Fitting a Minibinder to a Flavodoxin-Like Fold

A tryptophan sits midway along a strand of the target, a flavodoxin-like fold domain-containing protein from Bacteroidales. That strand and the helices and loops around it form the site for a 66-residue minibinder. Every structure and outcome here is computed, and none has been measured.

Target sequence: MVTIVFAHPWHGSFNKAILDAIIDEYDNNNVAYEVLDLHKDNFNPVFTEDELSVYNKGKVLDPLILRYQQVIKKSDKMIFIFPNWWNTMPAILKGFFDKVLLKDFAFNYEGGFNALLDIEQSLIITTSEHPSPNFKNTIENGLIGDMLKPVGIRNSVWLSCEGTSKGTDEMRESFIDLVKQAIR

Starting binder: MKKKDKESAAKLDRLAKKAAKKSPGSKEMEKIAREFISEFRNSPVSSRRITVTINSEGRITRITLS

A model of the two together, with the target as the first chain:
């Protein structure tokens, strides 16, 4: 099963067009998937005082987070779709990593640090309005190296579409075709 | 490393070297990138990462393996 994490608030966006293309491909090929649409679900990315009070105990108070964890646990592949905001991910996606990939779900400290997820593949899809040479370090080392791999989310492919503010319909179709190839 | 893993790693390394010889945005680079993605998807036996970057013209400008 594939878990798709979607972190864009606007359903008319190029990020949404990418999501829709993936969904269409999976529906046509009978691939099981679930979409975690963080904005549509009203996911709260900010830790509350109560959540922090139980963090070290691996407890989850928000039923939405429990549902997200159940979906992720069934998956052998994850897809992340988000815009480049300030050379990083949107705040809501950062909150997903903060509050969903918790101790005793994604990792533990039993005889040292252990990954608890076993997700064979990941696909990271980003859009940048401008050429973004510094975003490479954020994604390759920060996200993939320091956030995904340590918890057992492996074999990452990053597809980066830059210069979207000046992009044409031909550019958008070309990128979507590349995305479709990466998911087949 | 198993024999299959060594063969896949060698093919990915050859594709990366071939891509490094091509001009960013060329059709040859696009062909190599698509072969790269296909090989990586079919041989997920190691913790590797692939990056492919497309510019505003829809042309592939960067392929990396690490």
């Amino acid at each position: 099963m594939v878990t798709i994490v979607f972190a864009h608030p606007w359903h008319g966006s190029f990020n949404k067009a990418i999501l829709d293309a993936i969904i269409d491909e999976y529906d046509n090929n009978n691939v099981a998937y679930e979409v975690l649409d963080l904005h549509k679900d009203n996911f709260n990315p900010v830790f509350t005082e109560d959540e922090l009070s139980v963090y070290n105990k691996g407890k989850v108070l928000d039923p939405l987070i429990l549902r997200y964890q159940q979906v992720i646990k069934k998956s052998d592949k994850m897809i992340f779709i988000f815009p480049n905001w300030w050379n990083t991910m949107p705040a809501i996606l950062k909150g997903f990593f903060d509050k969903v990939l918790l101790k005793d779900f994604a990792f533990n400290y039993e005889g040292g640090f252990n990954a608890l997820l076993d997700i064979e593949q990941s696909l990271i899809i980003t859009t940048s309005e401008h050429p973004s040479p510094n975003f490479k370090n954020t994604i390759e080392n920060g996200l993939i190296g320091d956030m995904l791999k340590p918890v057992g989310i492996r074999n990452s492919v990053w597809l980066s579409c830059e210069g979207t503010s000046k992009g044409t319909d031909e550019m958008r179709e070309s990128f979507i075709d590349l995305v479709k190839q990466a998911i087949r | 490393m198993k024999k299959k893993d060594k063969e896949s790693a060698a093919k990915l390394d050859r594709l990366a070297k071939k891509a490094a010889k091509k001009s960013p945005g060329s059709k040859e680079m696009e062909k190599i990138a698509r072969e790269f993605i296909s090989e990586f998807r079919n041989s997920p036996v190691s913790s590797r990462r692939i990056t492919v970057t497309i510019n505003s013209e829809g042309r592939i400008t960067r392929i990396t393996l690490s």

Each round tests mutations in the parent, the best design so far. Residues numbered above 66 belong to the target, and the rest to the binder. The starting design has no reliably predicted position on the target.

Problem: In round 1, what does R49S do in the binder's first strand?

Solution: It is expected to help, and the mutant becomes the parent. The binder now settles into a credible pose, with S49 against the target's I144 and S156. A small side chain probably fits where a long, charged one does not.

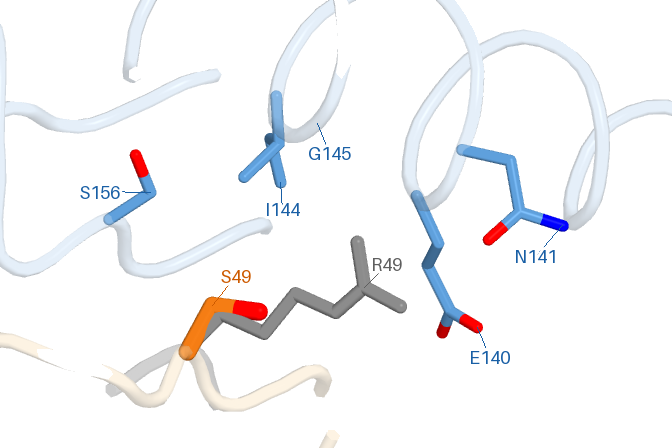
R49S near target residues E140, I144 and S156, with the old side chain gray, the new one orange and the target blue. The close-ups each come from a single predicted structure, whose polar contacts are dashed; some don't hold up in repeat predictions, and the text doesn't count them.

Problem: Round 2 changes two loop residues and a strand residue. How does P44I+I54V+N55H fare?

Solution: The set is expected to hurt and is dropped. In the parent, P44 rests against the target's N155, and I54 touches F175 and L178 while its backbone hydrogen-bonds to S160 and E162. N55 only grazes E162 and M171. The mutant cannot be placed reliably, and no single mutation can be blamed.

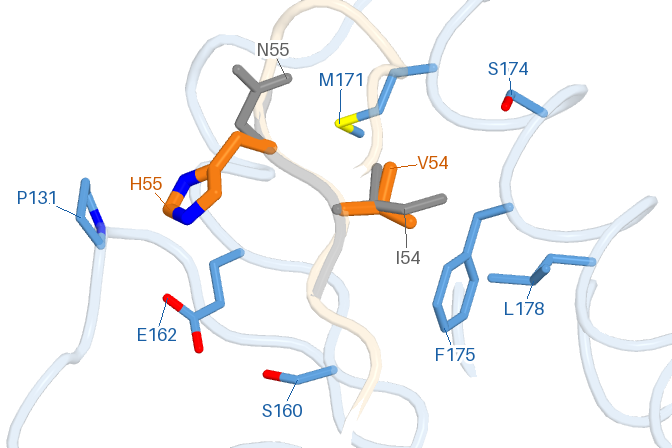
I54V and N55H near target residues E162, M171, F175 and L178.

Problem: What follows in round 3 from R34L+I54A, in the second helix and first strand?

Solution: Little change is expected, so the parent stays. L34 still touches the target's Q181 but loses arginine's hydrogen bonds to it and the salt bridge with D177. A54 keeps its backbone bonds but no longer reaches F175 or L178. The contacts do not explain why these losses are tolerated.

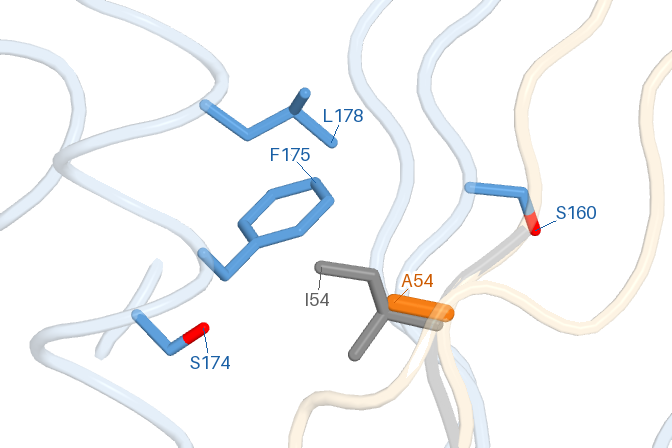
I54A near target residues S160, F175 and L178.

Problem: Round 4 tries R41M+N55K, in the second helix and the loop after the first strand. What happens?

Solution: This pair is expected to hurt badly and is discarded. The parent's R41 hydrogen-bonds to the target's Q121 and the backbone of S122 and A182, and lies against V157, whereas N55 makes little contact. The mutant has no trustworthy pose. Methionine cannot make arginine's side-chain bonds, but lysine at 55 may be responsible too.

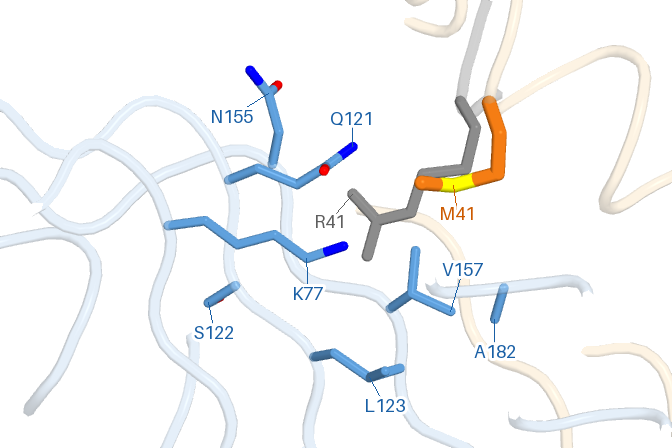
R41M near target residues Q121, S122, V157 and A182.

Problem: Does R48L, at the start of the first strand, make a difference in round 5?

Solution: It is expected to hurt, so R48 remains. Both side chains merely brush the target's N155 and S156, leaving the result unexplained by contacts. Perhaps a greasy residue is a poor fit so near the fringe.

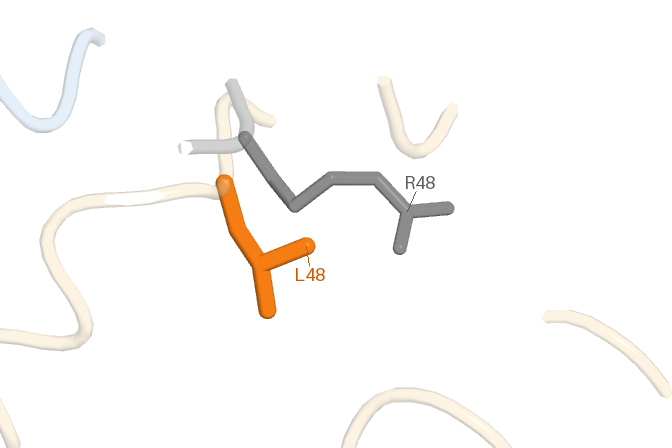
R48L, with no target residue close enough to be drawn.

Problem: In round 6, how does the first strand respond to I54M?

Solution: Methionine is expected to help and is carried forward. The backbone bonds to the target's S160 and E162 persist, as does contact with F175, while the side chain trades L178 for S174. The binder's G58 loses a hydrogen bond to S174. An unbranched, flexible side chain may suit this helix face better than isoleucine.

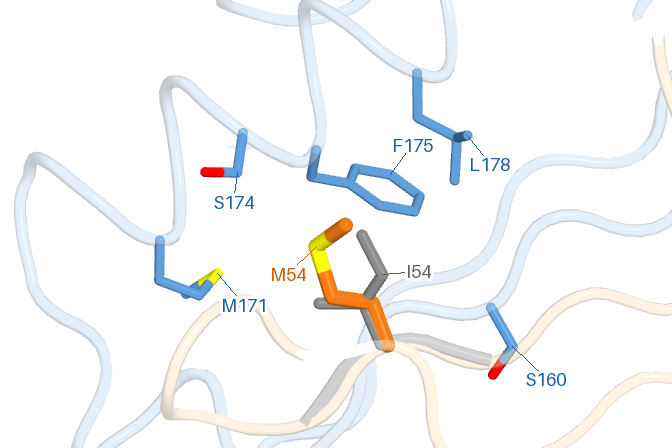
I54M near target residues S174, F175 and L178.

Problem: Round 7 combines R41F+R48K+E57D across helix, strand and loop. What is the result?

Solution: The combination is expected to hurt a great deal and is rejected. In this parent, R41 hydrogen-bonds with the target's Q121 and the backbone of Q181 and R184. F41 instead leans against Q121, V157 and A182 without those bonds. Positions 48 and 57 remain marginal contacts, which makes R41F the likeliest cause, though it is not tested alone.

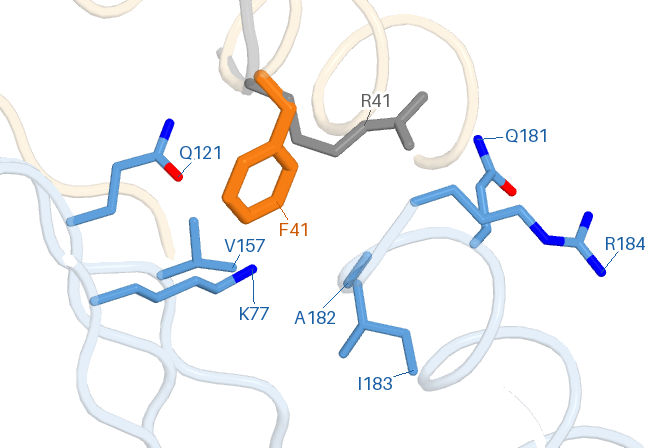
R41F near target residues Q121, V157, Q181, A182 and R184.

Problem: What does S46P do to the loop before the first strand in round 8?

Solution: It is expected to leave things much as they are, and it is not adopted. Either residue only skims the target's N155. The binder's F40 loses contact with S156 and its S49 with I144, apparently at little cost.

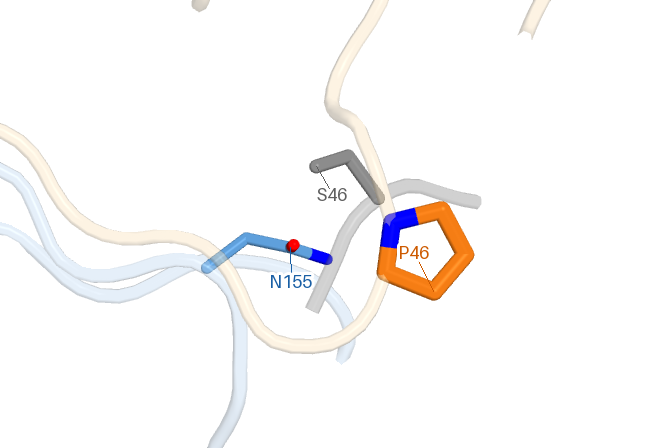
S46P near target residue N155.

Problem: Round 9 puts a positive charge on the first strand with T53K. How does it do?

Solution: The mutation is expected to hurt, and T53 stays. Lysine keeps threonine's contacts with the target's S160 and E162 and even adds a salt bridge to E162, so the contacts do not account for the decline. Branched threonine favors strands, and that may be worth more than the added charge pair.

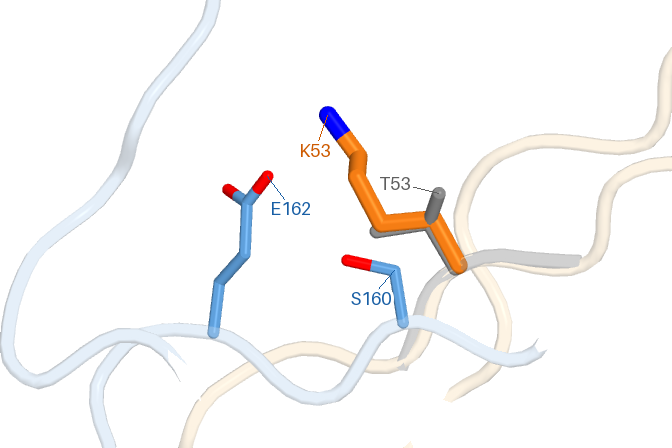
T53K near target residues S160 and E162.

Problem: In round 10, what comes of R62K in the second strand?

Solution: No real difference is expected, so the parent stands. Both residues touch the target's K136, bringing like charges together, but only arginine forms a salt bridge with E140. That bridge seems to contribute little here.

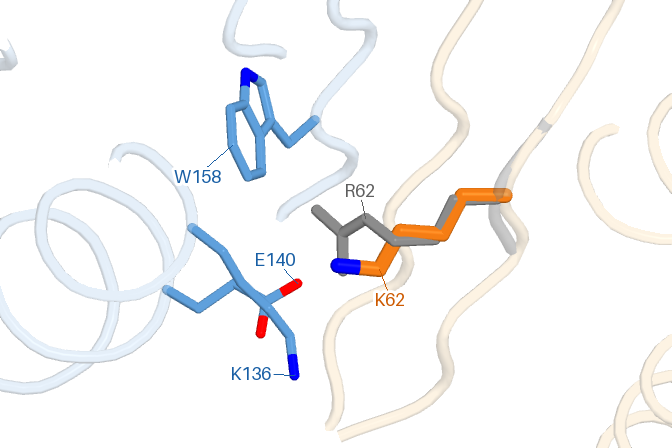
R62K near target residues K136, E140 and W158.

Problem: How does V52S, in the middle of the first strand, fare in round 11?

Solution: Serine is expected to hurt and is left behind. The backbone still bonds to the target's W158 and S160, but valine's contact with L159 disappears. Elsewhere, the binder's I60 gains contact with L178 and its S49 leaves I144. A small polar residue probably covers the hydrophobic L159 poorly, and serine also favors strands less.

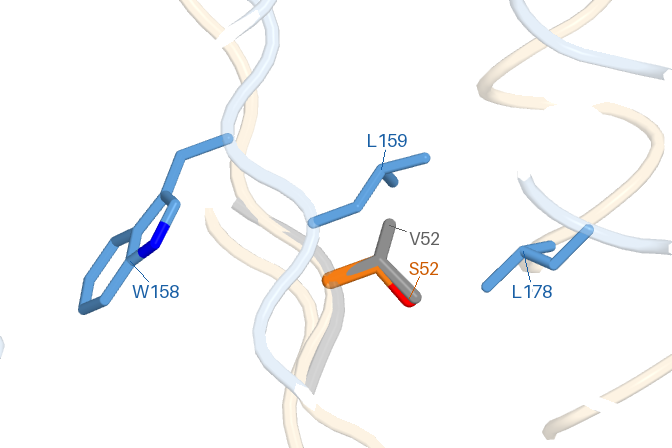
V52S near target residues W158, L159 and L178.

Problem: Round 12 alters a loop and the second strand with P44A+S47D+T64R. What is the effect?

Solution: Together they are expected to help, giving a new parent. R64 replaces threonine's hydrogen bond to the target's E140 with close contact and a salt bridge. D47 gains a backbone hydrogen bond to N155, which serine scarcely reached. A44 draws away from E120, and the binder's S49 loses I144. The new polar contacts may explain the gain, but their shares cannot be separated.

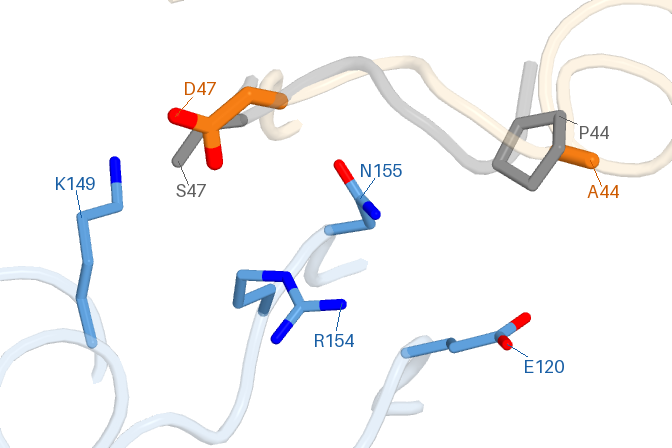
S47D and P44A near target residues E120, K149 and N155.

Problem: What does I50L+S56G, in the first strand and the following loop, do in round 13?

Solution: The pair is expected to help, and both mutations are kept. L50 preserves the backbone bonds to the target's S156 and W158 and the contact with V157. G56 keeps the backbone bond to E162 but loses contact with G163. The binder's R41 gains a backbone bond to Q121, while its S46 loses one to N155. These exchanges offer no clear explanation, though glycine might ease the turn.

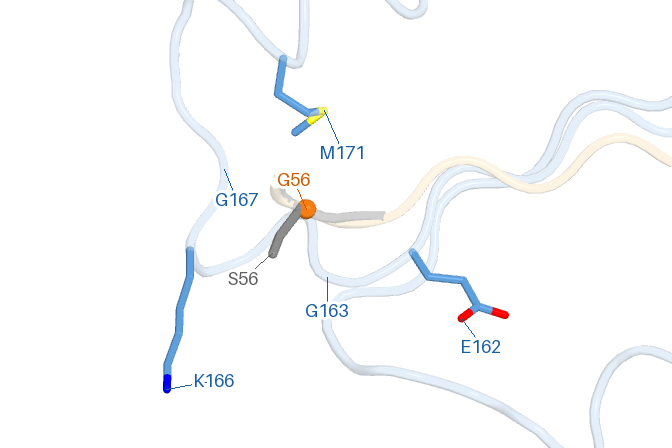
S56G near target residues E162, G163 and K166.

Problem: Round 14 changes the second helix and first strand with S38T+R41M+V52I. How does it compare?

Solution: The set is expected to make little difference and is not retained. T38 gains a hydrogen bond to the target's Q181, and I52 keeps valine's contacts, including L159. M41 retains the backbone bond to Q121, but exchanges arginine's bonds to Q181 and R184 for contact with V157 and A182. Arginine at 41 is therefore replaceable in this setting, although the other mutations may compensate.

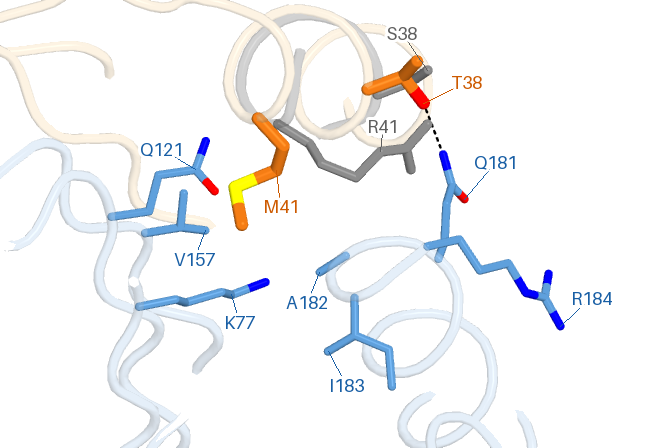
R41M and S38T near target residues Q121, V157, Q181 and R184.

Problem: In round 15, what happens with R34G in the second helix?

Solution: This is expected to hurt, so R34 is kept. Glycine loses the salt bridge to the target's D177, the hydrogen bonds to Q181 and the contact with L178. Since leucine was tolerated alongside I54A in round 3, lost bulk or a less stable helix may matter more than lost charge.

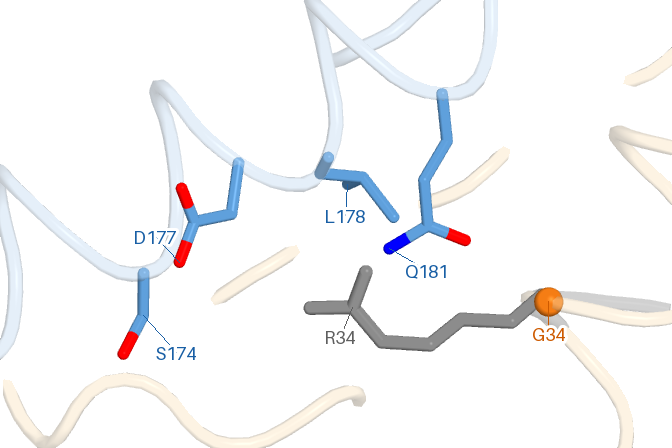
R34G near target residues D177, L178 and Q181.

Problem: Round 16 tries I37L in the same helix. What changes?

Solution: It is expected to be about neutral, and I37 stays. Leucine loses contact with the target's Q181 but still meets L178 and A182, suggesting that either hydrophobic shape serves.

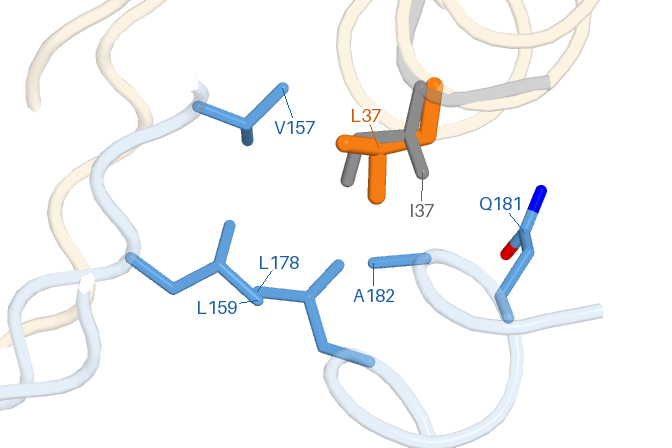
I37L near target residues L178, Q181 and A182.

The best design is the parent from round 13, carrying P44A+S47D+R49S+I50L+I54M+S56G+T64R. It is predicted to bind far better than the start, with a confidently modelled interface.

Final binder: MKKKDKESAAKLDRLAKKAAKKSPGSKEMEKIAREFISEFRNSAVSDRSLTVTMNGEGRITRIRLS

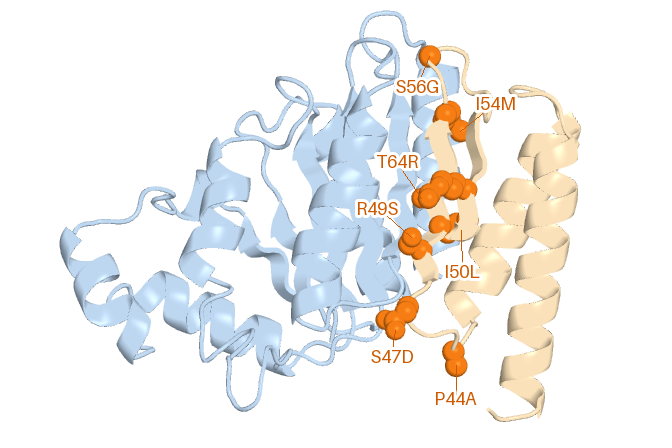
The final complex, with the target pale blue, the binder pale orange and the side chains that differ from the start as orange spheres.

The predictions favor a binder that pairs a strand with the target's S156, W158, S160 and E162, through backbone hydrogen bonds from positions 48, 50, 52, 54 and 56. Along that strand, they prefer small serine at 49 beside I144, a hydrophobic residue at 50 against V157, valine or possibly isoleucine at 52 against L159, and methionine at 54 against S174 and F175.

On one flank, the favored helix offers a substantial side chain at 34 near D177 and Q181, and isoleucine or leucine at 37 against L178 and A182. F40 lies against V157, and arginine is the safest choice at 41. On the other flank, T51, R62 and R64 meet E140, though lysine also serves at 62.

The predictions argue against glycine at 34, leucine at 48, arginine at 49, serine at 52 and lysine at 53, where even a new salt bridge comes with weaker predicted binding.